Interviewer: What is the target, and where does the binder sit?

Designer: It is the cyclin N-terminal domain of G2/mitotic-specific cyclin-4 from Candida albicans. The binder, an antibody Fv, covers a largely hydrophobic helical patch and the polar loops beside it. Every structure and binding outcome here comes from a predictive model, not from measurement.

Interviewer: The target sequence is: EIFNYLHELENKFTPDPNYMDFQDDLKWEMRAVLIDWVVQVHARFNLFSETLYLTVNYIDRFLSKRRVSLSRFQLVGAVALFIAAKYEEINCPTVQEIAYMADNAYSIDEFLKAERFMIDVLEFDL

The starting Fv is: VH: QITLKESGPTLVKPTQTLTLTCTVSGFDLELKTIHWIRQPPGKALEWLGVIGIFNPVFYNAAFMSRLTITKDNSKNQVVLTMNNMDPVDTATYYCARTDSDIRTIGYWGQGTLVTVSS VL: DIQMTQSPSSLSASVGDRVTITCKASQDIDDYLAWYQQKPGKAPKLLIYDATSRYTGVPDRFSGSGYGTDFTFTISSLQPEDIATYFCQQYDDLPYTFGQGTKLEIK

Computed backbone of the complex, before any changes:
Amino acid sequence: EIFNYLHELENKFTPDPNYMDFQDDLKWEMRAVLIDWVVQVHARFNLFSETLYLTVNYIDRFLSKRRVSLSRFQLVGAVALFIAAKYEEINCPTVQEIAYMADNAYSIDEFLKAERFMIDVLEFDL
Amino acid sequence: QITLKESGPTLVKPTQTLTLTCTVSGFDLELKTIHWIRQPPGKALEWLGVIGIFNPVFYNAAFMSRLTITKDNSKNQVVLTMNNMDPVDTATYYCARTDSDIRTIGYWGQGTLVTVSS
Amino acid sequence: DIQMTQSPSSLSASVGDRVTITCKASQDIDDYLAWYQQKPGKAPKLLIYDATSRYTGVPDRFSGSGYGTDFTFTISSLQPEDIATYFCQQYDDLPYTFGQGTKLEIK
Repeated sequence: EIFNYLHELENKFTPDPNYMDFQDDLKWEMRAVLIDWVVQVHARFNLFSETLYLTVNYIDRFLSKRRVSLSRFQLVGAVALFIAAKYEEINCPTVQEIAYMADNAYSIDEFLKAERFMIDVLEFDL
Repeated sequence: QITLKESGPTLVKPTQTLTLTCTVSGFDLELKTIHWIRQPPGKALEWLGVIGIFNPVFYNAAFMSRLTITKDNSKNQVVLTMNNMDPVDTATYYCARTDSDIRTIGYWGQGTLVTVSS
Repeated sequence: DIQMTQSPSSLSASVGDRVTITCKASQDIDDYLAWYQQKPGKAPKLLIYDATSRYTGVPDRFSGSGYGTDFTFTISSLQPEDIATYFCQQYDDLPYTFGQGTKLEIK
């Protein structure tokens, strides 16, 4: 019935509340740093509030499923924002604009590969 | 012309806190990434941490409990604070900037030698 | 942390000689490797990035090669002004790590 179906969807899209226990290089303090940075990038592009909510959800879901090195942690944030913006915004920032906010630490090719990987990990339910 | 210059004390006693200031010019600090790196005498360089656009900070785990890096864009300054200094922390300290076109450090300050002695 | 092992630790050569320095990473770092020159009392100066690319203003005699774990830095014809310590750096993962350096002297 519909209550059971809705509960099953909620569980599928709910991040593991203890996912940092299984990360090798990351701690909860670092998540706070990443989210603060994402908030500032979101504000810089004047994006909708729902975009930010989705971005945080995507970050937490991805980190619940894959281990991430510290050097790629900011890439996860940037890619999550880009994916969220593509679904929620009429005028989505370009991949070049998003990459610039990370001081081009990641090439456009690396960014786009990470985007595809994140979509695959999140099971196309974006 | 892109410049970075480290300033602060050259002599620190054990257990004291070191504060170094990196003053930059020739670029918009708000939009650039600054690293702190040190070199103990006769030893390899050691990466300490980085502060990026909108001030995300990542530290080397070996130093994380003692380090704070902050950025004041209006003063063109990045500040390193390192608590509980020990003689093994004697080193030349550099601030350095990422070159966005190459994804690694392209510009270095001249460095400042900090001696920690009892 | 990714360890960078550099050899030799010191090297003596004549002007005009070909000089080769190697660097080995403890894990695959693709081509995320840089080479620096450091003269006494001076800051490091970037010579090579992405294992093989010369940085802006770097003379043609400096080159790099390698991919994965084994990297080589070459000075094709040594000049008197090339007296320095040379070291590699990986930037595949944080913390960035550096080779211990090769001190180059002119005979």

How do they meet?

Designer: I mark heavy-chain residues HC and light-chain residues LC, numbered sequentially along each chain; unmarked residues are the target's. In CDR-H2, HC F54 nestles among W37, Q40, V41, R44 and M101. HC T33 and HC S100 hydrogen-bond to D103, while CDR-L3 meets L70, S71 and R72. Each mutant is compared with its parent, the best design so far.

Interviewer: What happens with HC P56L, HC S100N, HC R103E and LC Y32W?

Designer: The mutant scores far below the parent and has no reliable pose. In the parent's CDR-H3, HC R103 forms a salt bridge with E110. Glutamate could turn that attraction into repulsion, though any of the four substitutions may contribute.

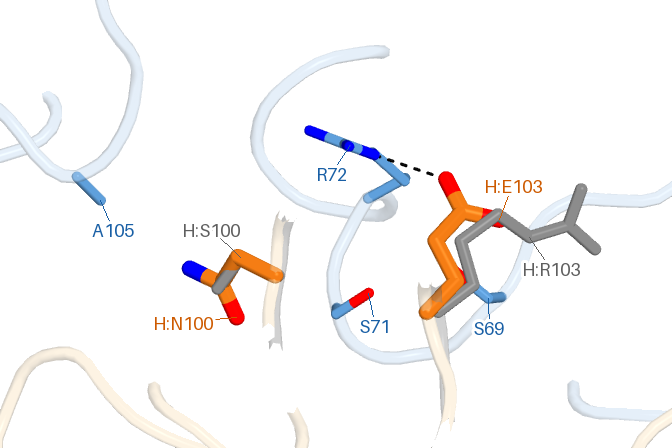
HC R103E and HC S100N near S71, R72 and A105, with the old binder overlaid on the new pose, old side chains gray, new ones orange and target residues blue. Each close-up shows one of several predicted models, with close polar atoms joined by dashes; the text follows the consensus of the predictions, so the two can differ.

Interviewer: And HC T33S with HC T98R?

Designer: The predicted effect is strongly negative, with no dependable placement. HC T33 in CDR-H1 bonds to D103. Serine keeps the hydroxyl but lacks the methyl that may orient it, though the arginine could also be involved.

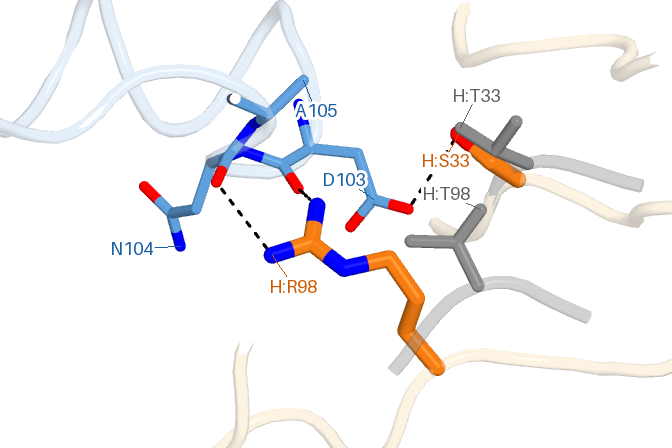
HC T33S and HC T98R beside D103, N104 and A105.

Interviewer: What about HC L31G, HC T98R and LC T52S?

Designer: This scores above the parent and replaces it. HC T98 in CDR-H3 only grazes D103, whereas the longer, positive arginine forms a salt bridge with it and bonds to the backbone of D103 and N104. That may help, although HC S100 loses its bond. HC G31 makes little contact and LC S52 nothing lasting, so their shares are unclear.

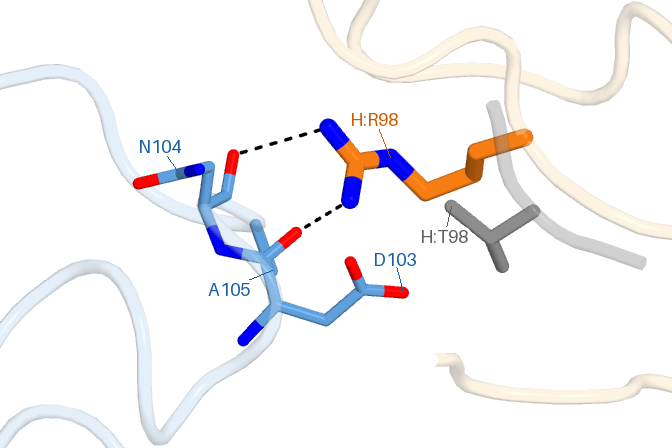
HC T98R with D103, N104 and A105.

Interviewer: How about HC G31K, HC F54L, HC P56F and HC R98T?

Designer: Together they are expected to hurt. HC F56 reaches more of the hydrophobic patch than proline, but HC L54 loses R44, HC T98 gives up the salt bridge, and HC K31 hardly meets the target. The losses apparently outweigh the gain.

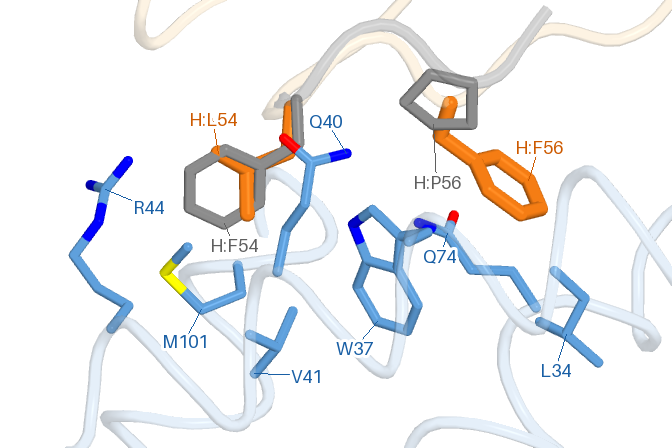
HC F54L and HC P56F among L34, W37, R44 and M101.

Interviewer: And just HC P56F with HC R98T?

Designer: The predicted effect is positive, making this the parent. In CDR-H2, proline touches only W37, while phenylalanine spreads across V33, L34, W37 and Q74. Burying that surface, along with renewed bonding from HC S100 to D103, plausibly repays the lost salt bridge. The previous setback therefore points to HC G31K, HC F54L or both.

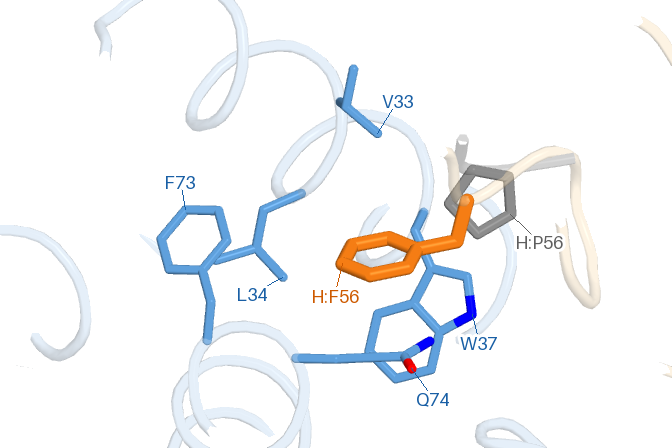
HC P56F against V33, L34, W37, F73 and Q74.

Interviewer: What do HC F54Y and HC F56P do?

Designer: They score far below the parent, leaving the pose uncertain. Proline removes the ring covering V33 and L34, a likely cost, though the added tyrosine hydroxyl is not tested separately.

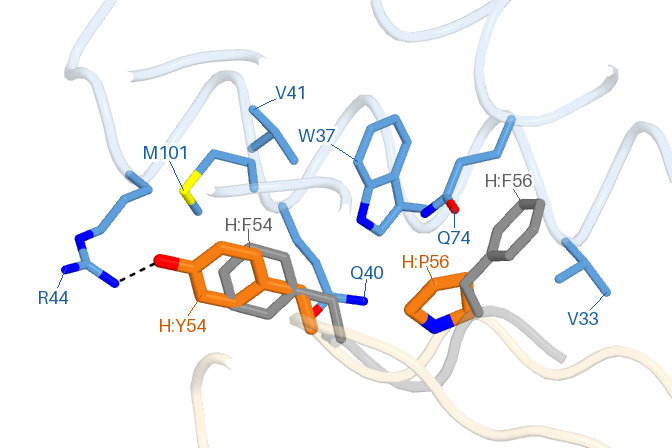
HC F54Y and HC F56P near V33, W37, Q40 and M101.

Interviewer: Take HC I53R, HC F56K, LC D92T and LC D93V.

Designer: These are expected to hurt badly, and no convincing complex emerges. HC I53 normally rests on M101 and HC F56 on the hydrophobic patch, where burying charges is probably costly. In CDR-L3, valine also cannot reproduce the side-chain bond from LC D93 to S71.

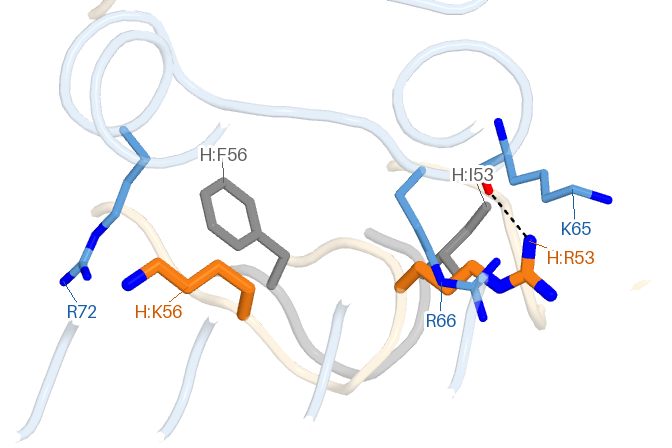
HC I53R and HC F56K with K65, R66 and R72, the old binder overlaid on the new pose.

Interviewer: What of HC F56L, LC D92Y and LC Y96F?

Designer: The predicted effect is about neutral, so the parent stays. Leucine loses L34 but keeps V33, W37 and Q74, apparently enough hydrophobic cover. LC Y92 still bonds to S71 through its backbone, which needs no particular side chain. LC position 96 has no lasting contact either way.

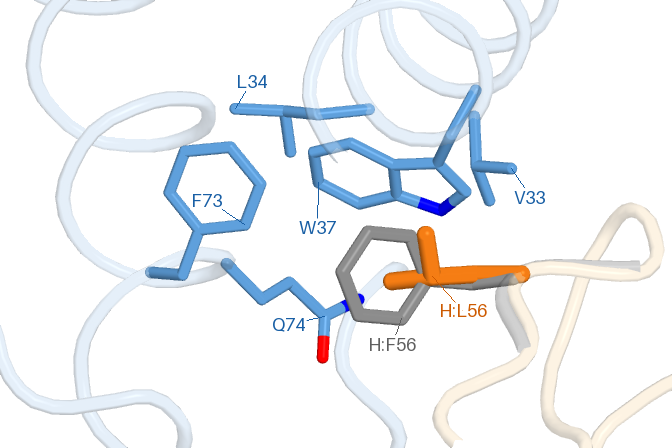
HC F56L beside V33, L34, W37 and Q74.

Interviewer: And HC G31P, HC F54G and LC S52T?

Designer: That mutant scores far below the parent and cannot be placed reliably. Glycine removes the side chain lying against W37, V41 and M101, probably leaving a cavity. Proline may also constrain CDR-H1, while LC S52 has no stable contact to lose.

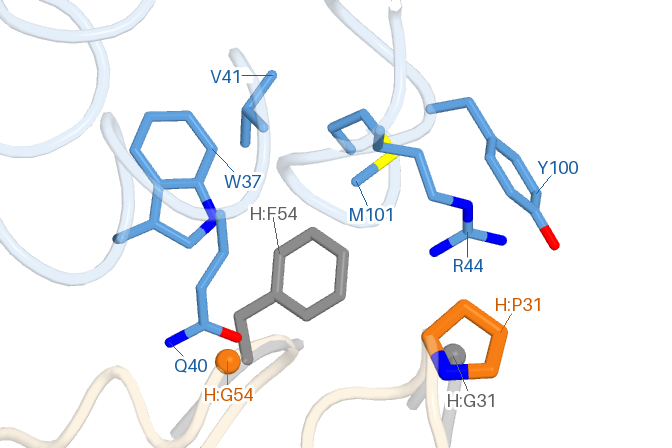
HC F54G and HC G31P near the target's W37, V41, Y100 and M101.

Interviewer: How does HC G31N with HC R103N fare?

Designer: The predicted effect is negative. HC N31 gains packing against the target's Y100, but the shorter HC N103 stops lying across A105 and S107, and bonds only to the A105 backbone. Hydrogen bonds also disappear elsewhere, so arginine's reach may help steady the interface.

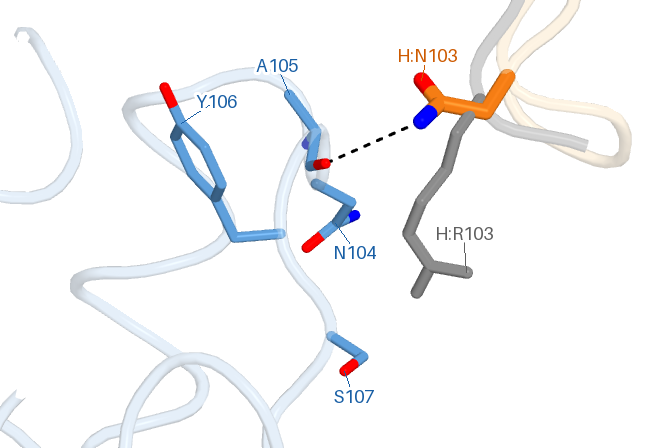
HC R103N alongside N104, A105, Y106 and S107.

Interviewer: What about HC F54E with LC D93S?

Designer: The pair is expected to hurt greatly, with no trustworthy pose. Glutamate would have to shed water to enter the mostly hydrophobic site of HC F54, a cost nearby R44 may not repay. Serine could also alter the bonding to S71.

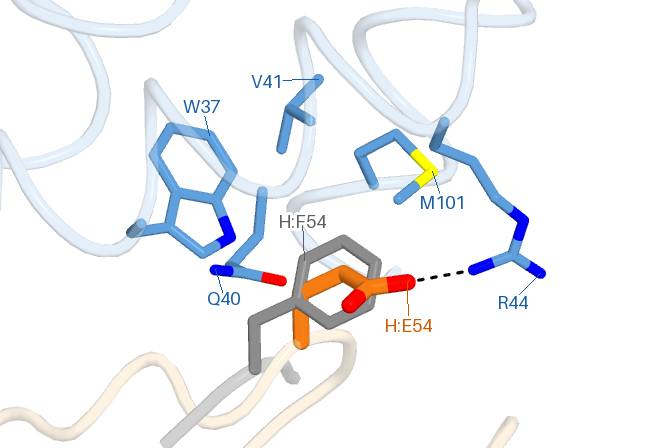
HC F54E among W37, Q40, V41, R44 and M101.

Interviewer: And HC G31Q, HC V57F and HC S100Y?

Designer: They are expected to help, and all carry forward. Unlike glycine, HC Q31 both leans on and hydrogen-bonds to the target's Y100. HC F57 keeps valine's contact with V33. HC Y100 trades serine's bonds to D103 for packing against the target's Y100, D103 and N104, plus a backbone bond to N104. Broader coverage may explain the gain, but no substitution is isolated.

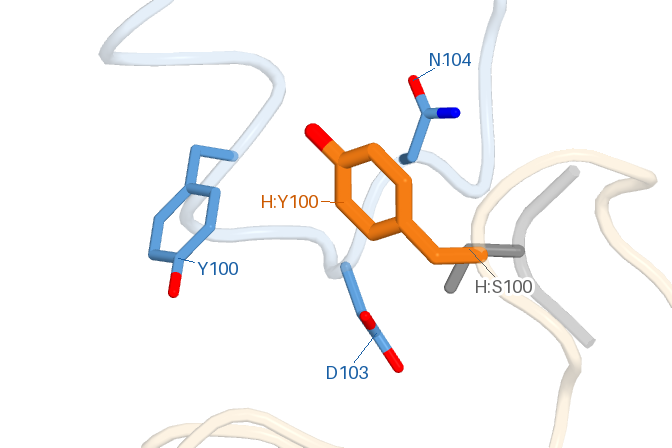
HC S100Y against the target's Y100, D103 and N104.

Interviewer: What comes of HC Q31K, HC I53V and HC F54L?

Designer: The predicted effect is strongly negative. Lysine still touches the target's Y100 but loses the hydrogen bond. HC L54 drops R44, and HC Y100 loses much of its packing. HC V53 keeps M101 and D103 and adds a backbone bond to W37. These shifts only partly explain so large a fall.

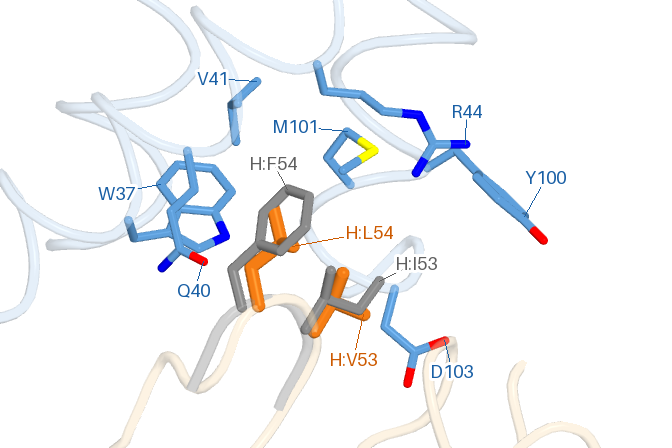
HC F54L and HC I53V near W37, R44, M101 and D103.

Interviewer: How about HC F56L with HC D99N?

Designer: It scores below the parent. Leucine again loses L34, and HC Y100 loosens its hold on the target. HC position 99 has no persistent contact before or after, so removing its charge may act indirectly, through the shape of CDR-H3.

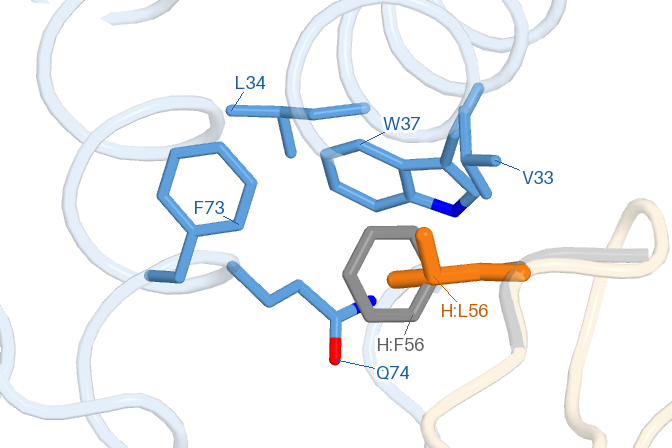
HC F56L facing V33, L34, W37 and Q74.

Interviewer: Consider HC F54Y, HC F56L and HC Y100S.

Designer: That scores about level with the parent, which stays. Tyrosine keeps phenylalanine's contacts except R44, leucine misses L34, and serine bonds to D103 again. HC Y54 is tolerable here, suggesting that HC P56 is the larger problem in their earlier pairing.

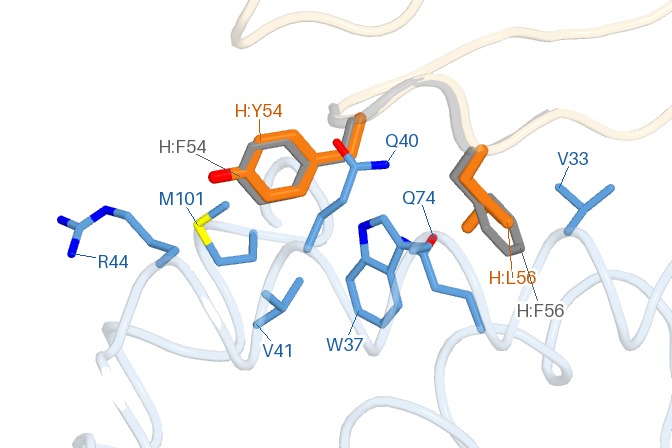
HC F54Y and HC F56L around V33, W37, R44 and M101.

Interviewer: And HC F56L, HC Y100S and LC D92Y?

Designer: Little change is expected, and the parent remains. Leucine covers less surface, serine swaps packing for a bond to D103, and LC Y92 loses a salt bridge to R72 while keeping its backbone bond to S71. That bridge seems dispensable here.

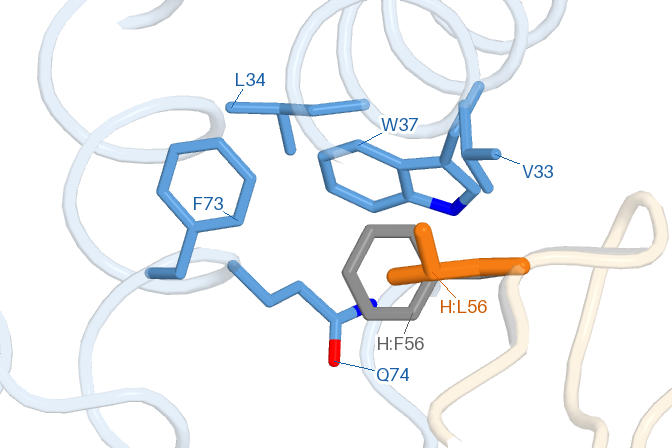
HC F56L with V33, L34, W37 and F73.

Interviewer: What about HC I53V, HC F54L, HC F58L and HC Y100S?

Designer: This scores above the parent and takes its place. HC V53 adds a backbone bond to W37, HC L54 keeps all but R44, and HC L58 holds L70 while releasing F73. HC S100 bonds to both the side chain and backbone of D103. Smaller side chains may settle better together, though the contacts do not establish that. HC V53 and HC L54 also appear in a mutant scoring far below the same parent, so context matters, and HC K31 becomes a suspect there.

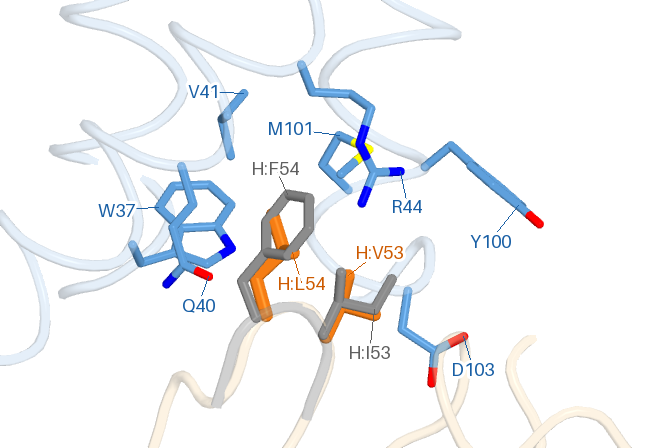
HC F54L and HC I53V beside W37, Q40, V41, M101 and D103.

Interviewer: Which design is best overall?

Designer: That one, which scores far above the start and has a confidently predicted interface. It carries HC L31Q, HC I53V, HC F54L, HC P56F, HC V57F, HC F58L and LC T52S.

Its sequence is: VH: QITLKESGPTLVKPTQTLTLTCTVSGFDLEQKTIHWIRQPPGKALEWLGVIGVLNFFLYNAAFMSRLTITKDNSKNQVVLTMNNMDPVDTATYYCARTDSDIRTIGYWGQGTLVTVSS VL: DIQMTQSPSSLSASVGDRVTITCKASQDIDDYLAWYQQKPGKAPKLLIYDASSRYTGVPDRFSGSGYGTDFTFTISSLQPEDIATYFCQQYDDLPYTFGQGTKLEIK

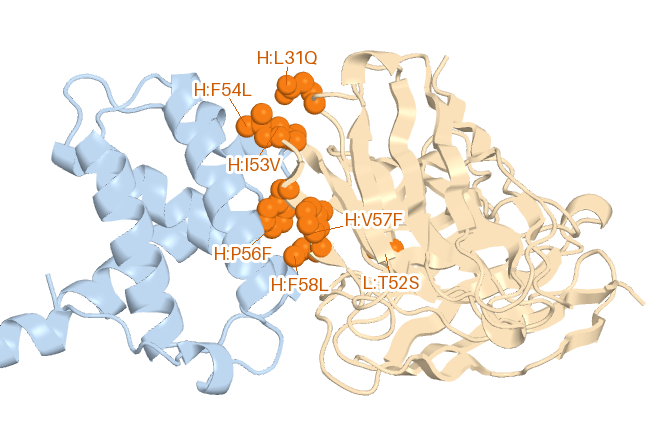
The final complex, with the target pale blue, the binder pale orange and side chains differing from the start as orange spheres.

Interviewer: So what does this target want from a binder?

Designer: The predictions favor a hydrophobic CDR-H2 over the patch around W37. That means valine or isoleucine at HC 53 against M101, leucine or an aromatic ring at HC 54, and phenylalanine at HC 56, where leucine is sometimes tolerated. Hydrophobic HC 57 and HC 58 cover V33 and L70.

Around that core, they favor polar partners: HC K32, HC T33 and HC S100 for D103, HC E30 for R44, glutamine at HC 31 against the target's Y100, and arginine at HC 103 along N104, A105 and S107. CDR-L3 supplies hydrogen bonds to S71, with LC L94 resting on L70.

They disfavor charges in the hydrophobic core, glycine at HC 54, proline at HC 56, replacing HC R103, and probably lysine at HC 31. Each preference is inferred from substitutions made in combination.